Q: What does the starting design look like, and how does it sit?

The target, a DUF721 domain-containing protein from a Bacteroidota bacterium: MSDIKPLGKVLEDLLQMYRLKSKVNEVNLTRDWEAIVGPLIAKKTEKIVLKNGVLHITISSAPLKQELRYSKDQILSLIEERFGKGYVTGLEVH

The starting antibody Fv: VH: EVQLQESGPSLVKPSQTLSLTCSVTGDSITFIYWSWIRKFPGNKLEYMGYITKSGFKSYHPSLKSRISITRDTSKNQYYLQLNSVTTEDTATYYCARFDSPYWGQGTSVTVSS VL: DIVLTQSPATLSVTPGDSVSLSCRASQSVDDDLHWYQQKSHESPRLLIKYASERASGIPSRFSGSGSGTDFTLSINSVETEDFGMYFCQQTDSLAYTFGGGTKLEIK

A model of the two together, with the target as the first chain:
């Protein structure tokens, strides 16, 4: 016997599932960040947030912010290789 | 105990590519990145760049156009290529890890006609 | 590039003396300053990381202090095995530059 849910409840369940998956993905990216970029950049990384598919990285060093911005495609490629296509859609350095 | 060992030619002609290998042996379970550092005549040290286990590369800005650091994780080997060398690239080359005492012995490379 | 200036260039001491080596950065590097020792015919080894944290296996007579632009490596009661070159390195900004070194020699 299948449950029949109101359309509003089905939509809420889907949004909750998306939020949980996004939070898990953020945890995995945070756990693996140093392994991806190395200890020197990881040391200067203050915050890692995954929001709307975009990875937001807060860097305490202005020169390293610029280096990371130039390395955006490299980092996105490595995340895709490690976790699969669509894991993140972009990278923003703050 | 972890050991790093550099290998490669000791003499390279100008305009050629310098190619070095770093071999890592021993317990390396915690290794997440590897770097190349060189020491010029006159005791001047230069950090050349690093590669992480995942493949992320970061290079000295003045070397970006001619340096390549790569790895073969199945062999525990890391490689340095430096294109278009000049006599100013004459140095002792070390593979090392930044945040630990693990440095190779170094290999002396002379760039000369 | 951030320039690291080490002073003095040479420091002559008798074993048992306590000494301080200076490294000054041309701009703030926060605590991203590291100290290396290189003895004759040996590879460099890390002594102090992040200004004040001793690396694994480094004797307690070595200590580091400072932040920003002024850093000090202290050796309490120099031993004969401590003679050699000492280098500082910053990792705040590419390129991760080294100082010119201080030679610690026997008096």
């Amino acid at each position: 016997m299948s449950d029949i849910k109101p359309l509003g409840k089905v939509l809420e369940d889907l949004l909750q599932m998306y939020r949980l998956k996004s939070k898990v993905n953020e945890v995995n990216l945070t756990r693996d960040w140093e392994a991806i970029v190395g200890p020197l950049i990881a040391k200067k990384t203050e915050k890692i947030v995954l929001k709307n598919g975009v990875l937001h990285i807060t860097i305490s060093s202005a020169p390293l912010k610029q280096e990371l911005r130039y390395s955006k495609d490299q980092i996105l490629s490595l995340i895709e290789e490690r976790f699969g296509k669509g894991y993140v859609t972009g990278l923003e350095v703050h | 105990e972890v050991q790093l060992q550099e290998s490669g030619p000791s003499l390279v002609k100008p305009s050629q590519t310098l190619s070095l290998t770093c071999s890592v042996t021993g317990d390396s379970i915690t290794f997440i990145y590897w770097s190349w550092i060189r020491k010029f005549p006159g005791n001047k040290l230069e950090y050349m760049g690093y590669i992480t286990k995942s493949g992320f590369k970061s290079y000295h800005p003045s070397l970006k156009s001619r340096i390549s650091i790569t790895r073969d994780t199945s062999k525990n080997q890391y490689y340095l290529q430096l294109n278009s060398v000049t006599t100013e690239d004459t140095a002792t080359y070390y593979c090392a890890r930044f945040d630990s005492p693990y440095w190779g012995q170094g290999t002396s490379v002379t760039v000369s006609s | 590039d951030i320039v690291l200036t080490q002073s003095p260039a040479t420091l002559s001491v008798t074993p048992g003396d306590s000494v301080s080596l200076s490294c000054r950065a041309s701009q703030s590097v926060d605590d991203d300053l590291h100290w290396y020792q290189q003895k004759s015919h040996e590879s460099p080894r890390l002594l102090i990381k992040y200004a004040s944290e001793r690396a694994s296996g480094i004797p307690s007579r070595f200590s580091g202090s400072g932040s920003g632009t002024d850093f000090t490596l202290s050796i309490n009661s120099v031993e004969t095995e401590d003679f050699g070159m000492y280098f500082c390195q910053q990792t705040d900004s590419l390129a991760y530059t080294f100082g010119g070194g201080t030679k610690l020699e026997i008096k």

A: These structures and outcomes are all computed, and none has been checked by experiment. Numbering runs sequentially along each chain; binder residues carry VH or VL, and the rest are the target's. The site is mostly helical. CDR-H2 lies along A35 to V37 and reaches Q74, CDR-H3 and CDR-L3 meet at L40, and CDR-L1 faces K43 and K44.

Q: The first round makes the mutation K to S at VH position 57, whose backbone hydrogen-bonds to Q74. How would affinity compare?

A: It is predicted to be much lower, so the starting design stays. No reliable pose emerges. Serine offers the same backbone, so the contacts don't explain the loss.

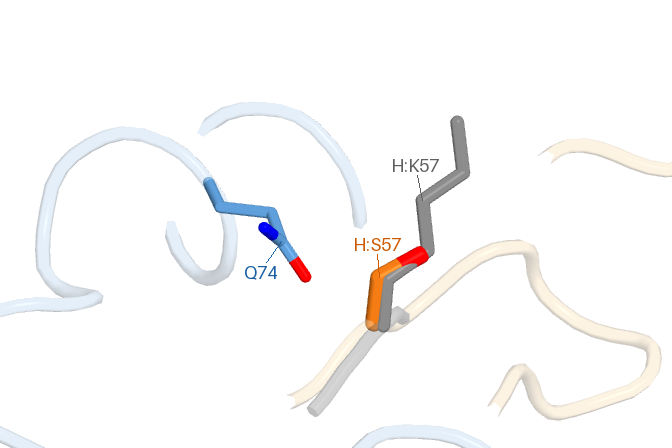
K to S at VH position 57 near Q74, with the old side chain gray, the new one orange and target residues blue. Throughout, dashed lines are the polar contacts of just the one model drawn; the description keeps to bonds found in a majority of the models.

Q: What's the verdict on Y to D at VH position 33 with F to Y at VH position 98? The original rings rest on P39 and L40, respectively.

A: Unfavourable, with weaker predicted binding; both are dropped. VH D33 only grazes G38 and P39, while VH Y98 covers P39 and L40. Losing the ring against proline may hurt, but the two effects can't be separated.

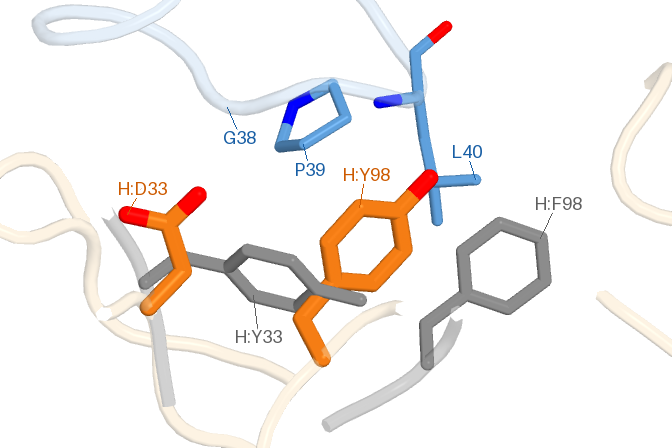
Y to D at VH position 33 and F to Y at VH position 98, with G38, P39 and L40.

Q: VH F56 nestles among V37, I41, S71, Q74, I75 and L78. Does F to R at position 56 push affinity up or down?

A: Far down in the prediction, and it is discarded. The complex has no dependable pose, probably because this largely hydrophobic patch poorly accommodates a charge.

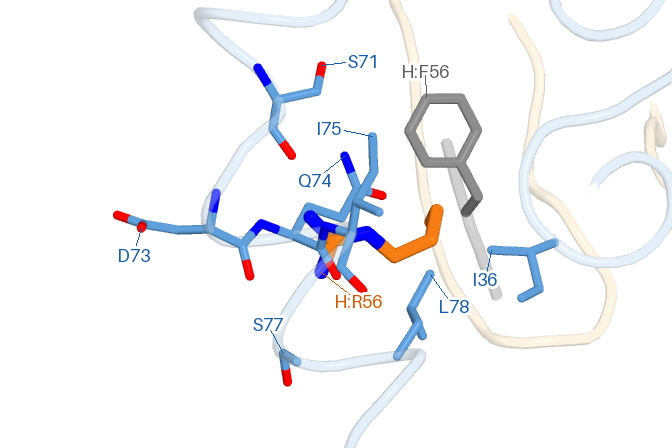
F to R at VH position 56, overlaid on the earlier pose near I36, S71, Q74, I75 and L78.

Q: Imagine changing only I to R at VH position 32, which leans on E34. How would that compare?

A: Predicted affinity is higher, making this the best design so far. VH R32 holds no lasting target contact, but VH Y33 gains A35 and G38, and VH K53 reaches A35. The benefit may come from neighbours settling closer, or from long-range attraction to E34.

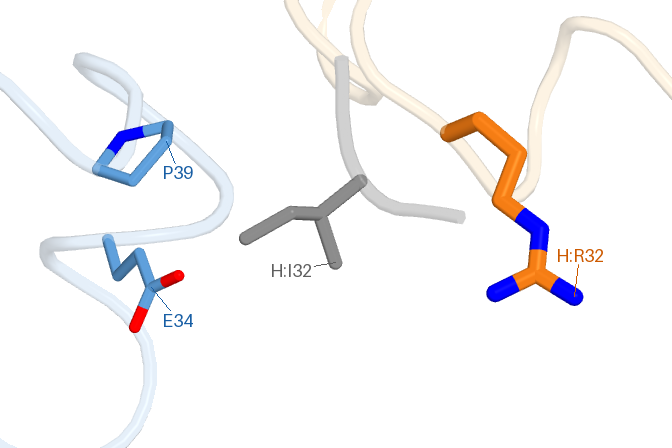
I to R at VH position 32, with E34 and P39.

Q: With VH R32 in place, VH F56 also touches I36. What's the verdict on F to V at position 56?

A: Strongly unfavourable for predicted binding, so phenylalanine stays. No convincing pose forms. Valine is hydrophobic but probably too short to span the patch.

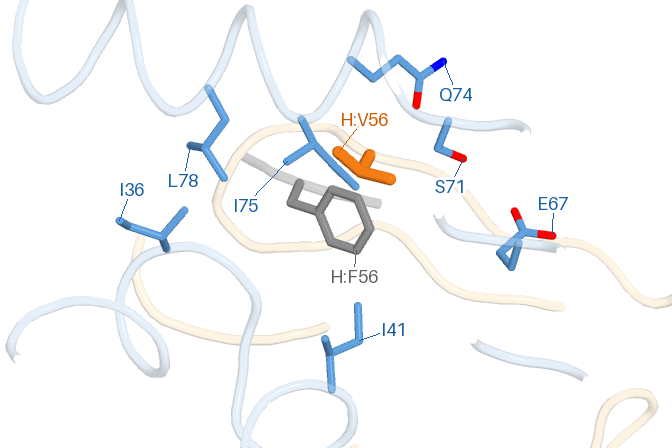
F to V at VH position 56, with I36, I41, S71, Q74, I75 and L78.

Q: VL Y50 lies against K43. Which way does Y to R at position 50 move affinity?

A: Sharply down, by prediction, and it isn't kept. The pose becomes uncertain. Tyrosine can cushion lysine's hydrocarbon stem, whereas arginine likely repels its charge.

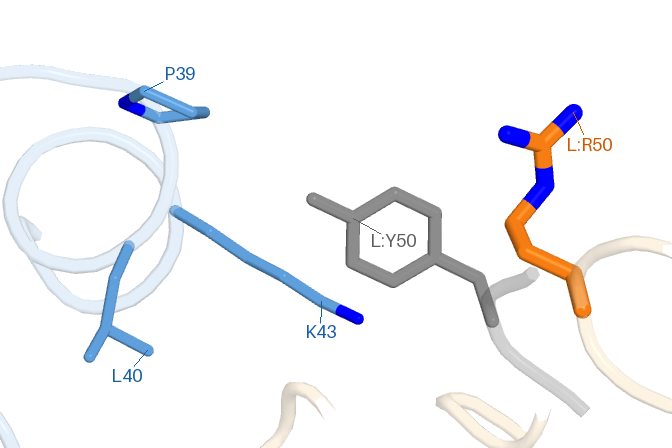
Y to R at VL position 50, with P39, L40 and K43.

Q: Suppose the next round changes D to S at VL position 92, which forms a salt bridge with K44. How does affinity compare?

A: It is predicted to be higher, and this becomes the best design so far. VL S92 hydrogen-bonds to K44 and VL S93 to S61, though VH Y33 loses A35. With VL D30 and VL D32 already pairing with K44, a third carboxylate may be surplus.

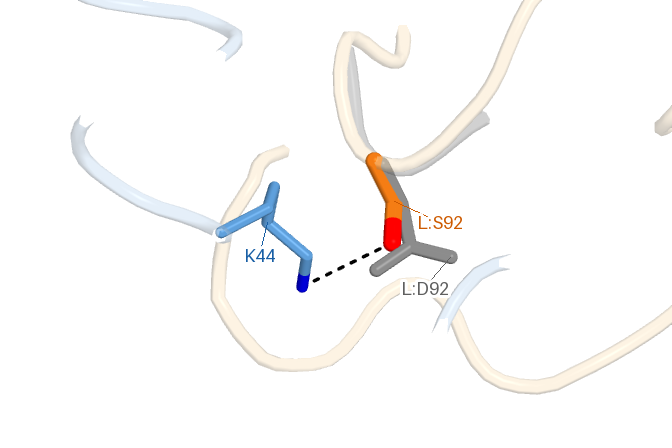
D to S at VL position 92, with K44.

Q: VH S58 hydrogen-bonds to E67 in that design. What's the verdict on S to E at position 58?

A: Unfavourable, with much weaker binding expected, so serine remains. No trustworthy pose appears. Replacing a small hydrogen-bond donor with a longer acid probably crowds and repels E67.

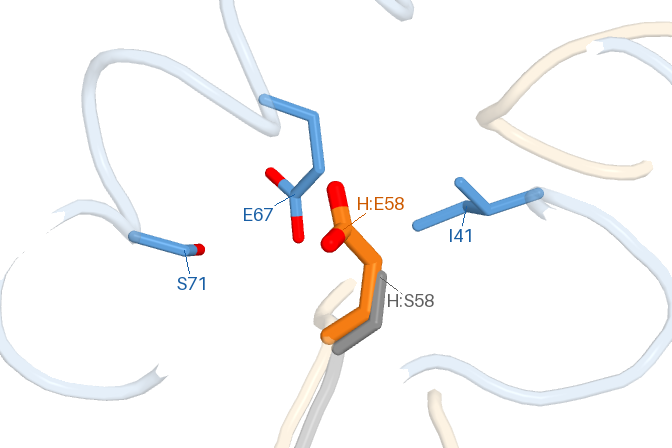
S to E at VH position 58, overlaid on the earlier pose with I41, E67 and S71.

Q: VH T52 bonds to the I36 backbone and touches I36 and V37; VH S54 bonds to the A35 and I36 backbones. Do T to S at position 52 and S to A at position 54 together send affinity up or down?

A: Up, in the prediction, and both join the best design so far. VH S52 hydrogen-bonds to the A35 and I36 backbones, while VH A54 touches I36 and makes a backbone-to-backbone bond with A35. VH Y33 gains a hydrogen bond to E34 and regains A35, and VH Y50 settles on V37, though VH F56 loses I36 and VH K64 loses Y70. Smaller side chains may fit this helix end more snugly, but neither mutation can be credited alone.

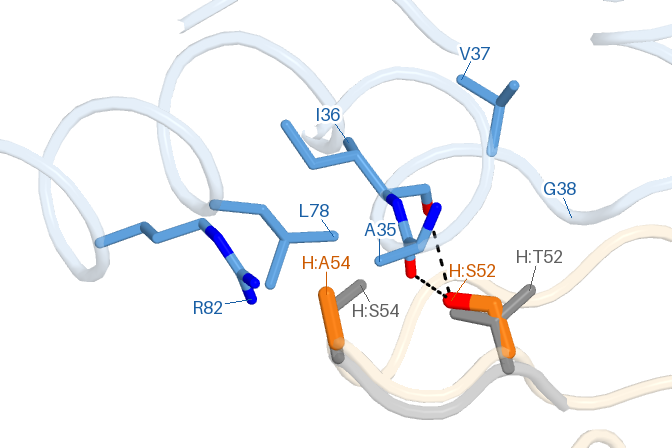
T to S at VH position 52 and S to A at VH position 54, with A35, I36, V37 and G38.

Q: VH Y33 now bonds to E34 and covers E34, A35, G38 and P39, while VL Y96 touches L40. How would Y to R at VH position 33 plus Y to H at VL position 96 compare?

A: Predicted affinity is far lower, and neither is retained. There is no credible pose. Both swaps put more polar groups against nonpolar surface, so either could be responsible.

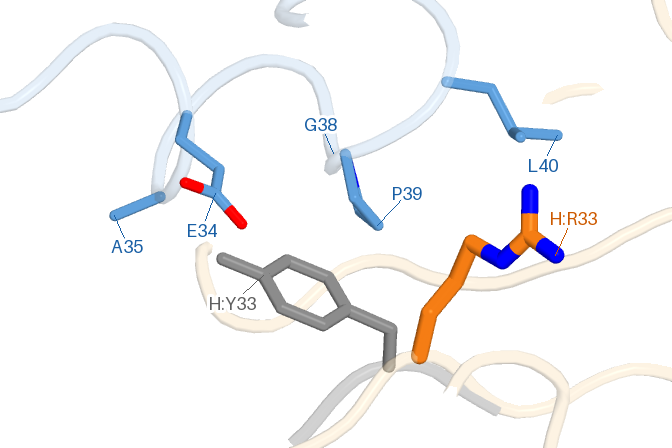
Y to R at VH position 33, with E34, A35, G38, P39 and L40.

Q: What's the verdict on D to W at VL position 32, which touches K43 and forms salt bridges with K43 and K44?

A: Very unfavourable for modelled binding; aspartate stays. Tryptophan still touches K43, but both bridges vanish, as do the VL D31 bridge to K43 and the VL S92 bond to K44. This acid appears to anchor the network around the lysines.

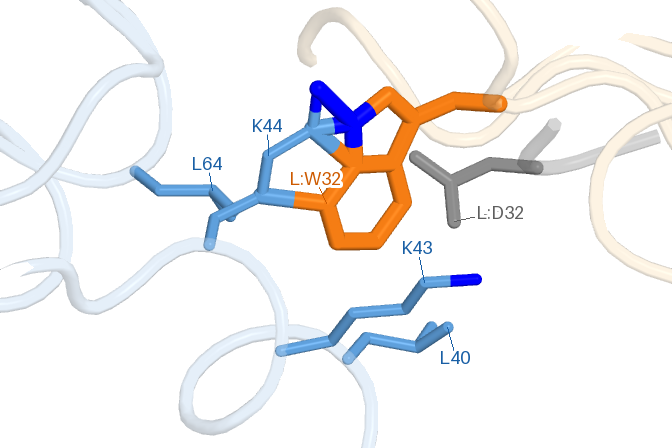
D to W at VL position 32, with L40, K43, K44 and L64.

Q: VH F56 is back to its starting contacts, from V37 to L78. Does F to L at position 56 raise or lower affinity?

A: It lowers predicted affinity greatly and is set aside. Leucine keeps V37, Q74, I75 and L78 and adds I36, but misses I41 and S71. Taken with arginine and valine, this suggests the patch needs the ring's breadth as well as its hydrophobicity.

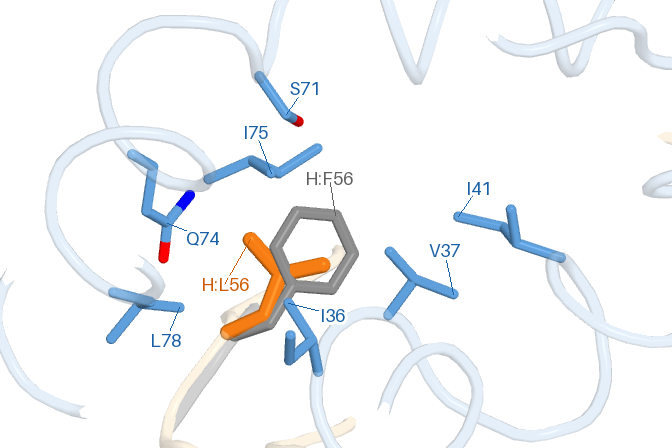
F to L at VH position 56, with I36, V37, I41, S71, Q74, I75 and L78.

Q: Imagine S to E at VH position 52, which bonds to the A35 and I36 backbones. How would that fare?

A: Much lower affinity is predicted, so serine is kept. No pose is well supported. Glutamate is probably too long here, and it cannot donate hydrogen bonds to backbone carbonyls.

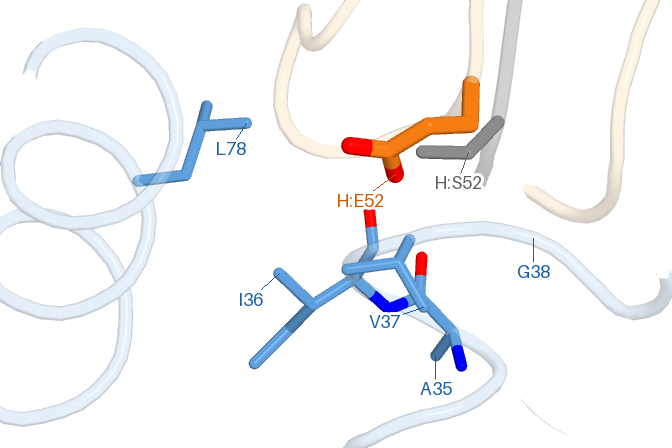
S to E at VH position 52, overlaid on the earlier pose with A35, I36, V37, G38 and L78.

Q: VL L94 rests on L64 and E67. What's the verdict on L to R at position 94?

A: Unfavourable, with far weaker predicted binding, and leucine remains. Arginine touches E67 without forming a salt bridge and loses L64, while VH K64 loses its own bridge to E67. The lost hydrophobic contact may matter more than the nearby opposite charge.

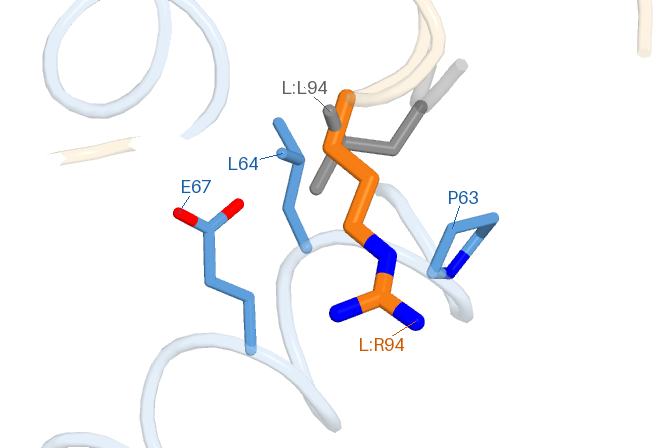
L to R at VL position 94, with P63, L64 and E67.

Q: And does L to E at VL position 94, replacing that same leucine, push affinity up or down?

A: Down, by prediction, so it too is dropped. Glutamate sits against the like-charged E67, and both the L64 contact and the VH K64 bridge disappear again. Since either charge hurts, the position seems to prefer a nonpolar side chain.

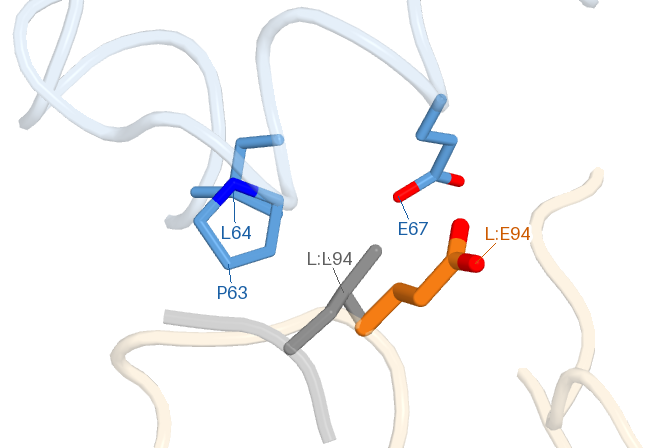
L to E at VL position 94, with P63, L64 and E67.

Q: VH F98 touches P39 and L40, and VL Y96 touches L40. How would F to W at VH position 98 with Y to W at VL position 96 compare?

A: Predicted affinity is lower, and neither is carried forward. The tryptophans keep those contacts, but hydrogen bonds are lost from VH Y33 to E34, VH S58 to E67 and VL S92 to K44. Extra bulk at one or both positions may nudge the partners apart.

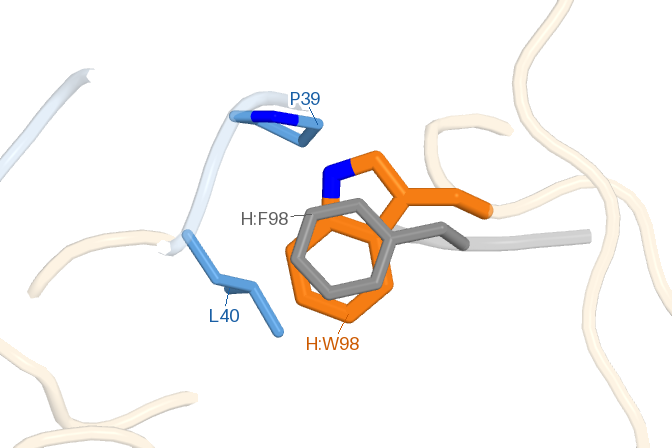
F to W at VH position 98, with P39 and L40.

Q: Which design is best overall?

A: The one combining I to R at position 32, T to S at position 52 and S to A at position 54 in VH with D to S at position 92 in VL. It is predicted to bind far better than the start, with a confidently modelled interface.

Its sequence: VH: EVQLQESGPSLVKPSQTLSLTCSVTGDSITFRYWSWIRKFPGNKLEYMGYISKAGFKSYHPSLKSRISITRDTSKNQYYLQLNSVTTEDTATYYCARFDSPYWGQGTSVTVSS VL: DIVLTQSPATLSVTPGDSVSLSCRASQSVDDDLHWYQQKSHESPRLLIKYASERASGIPSRFSGSGSGTDFTLSINSVETEDFGMYFCQQTSSLAYTFGGGTKLEIK

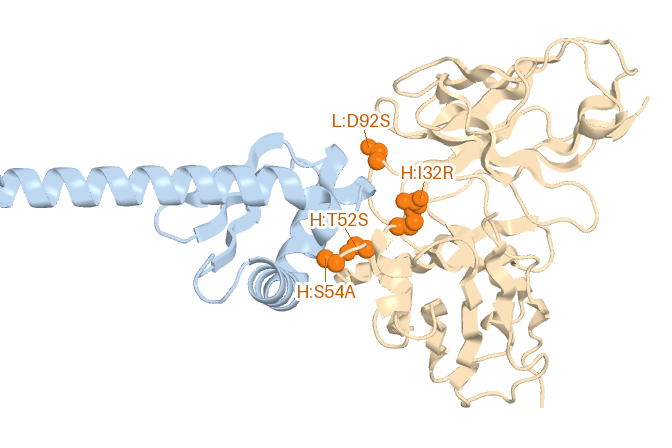
The whole final complex, target pale blue and binder pale orange, with side chains that differ from the start as orange spheres.

Q: What does this target want from a binder?

A: The predictions favor phenylalanine at VH 56 across the patch around I41 and I75, and small residues at VH 52 and 54 against A35 and I36. Around P39 and L40, they favor the existing rings at VH 33, VH 98 and VL 96, though these were only changed in pairs. K43 and K44 suit aspartate at VL 32, tyrosine at VL 50 and serine at VL 92. Near E67, serine at VH 58 and leucine at VL 94 are preferred. Arginine at VH 32 and lysine at VH 57 are favored for less clear reasons. The things to avoid are charges on hydrophobic contacts, like charges facing each other, a smaller side chain at VH 56, and added bulk where the fit is already close.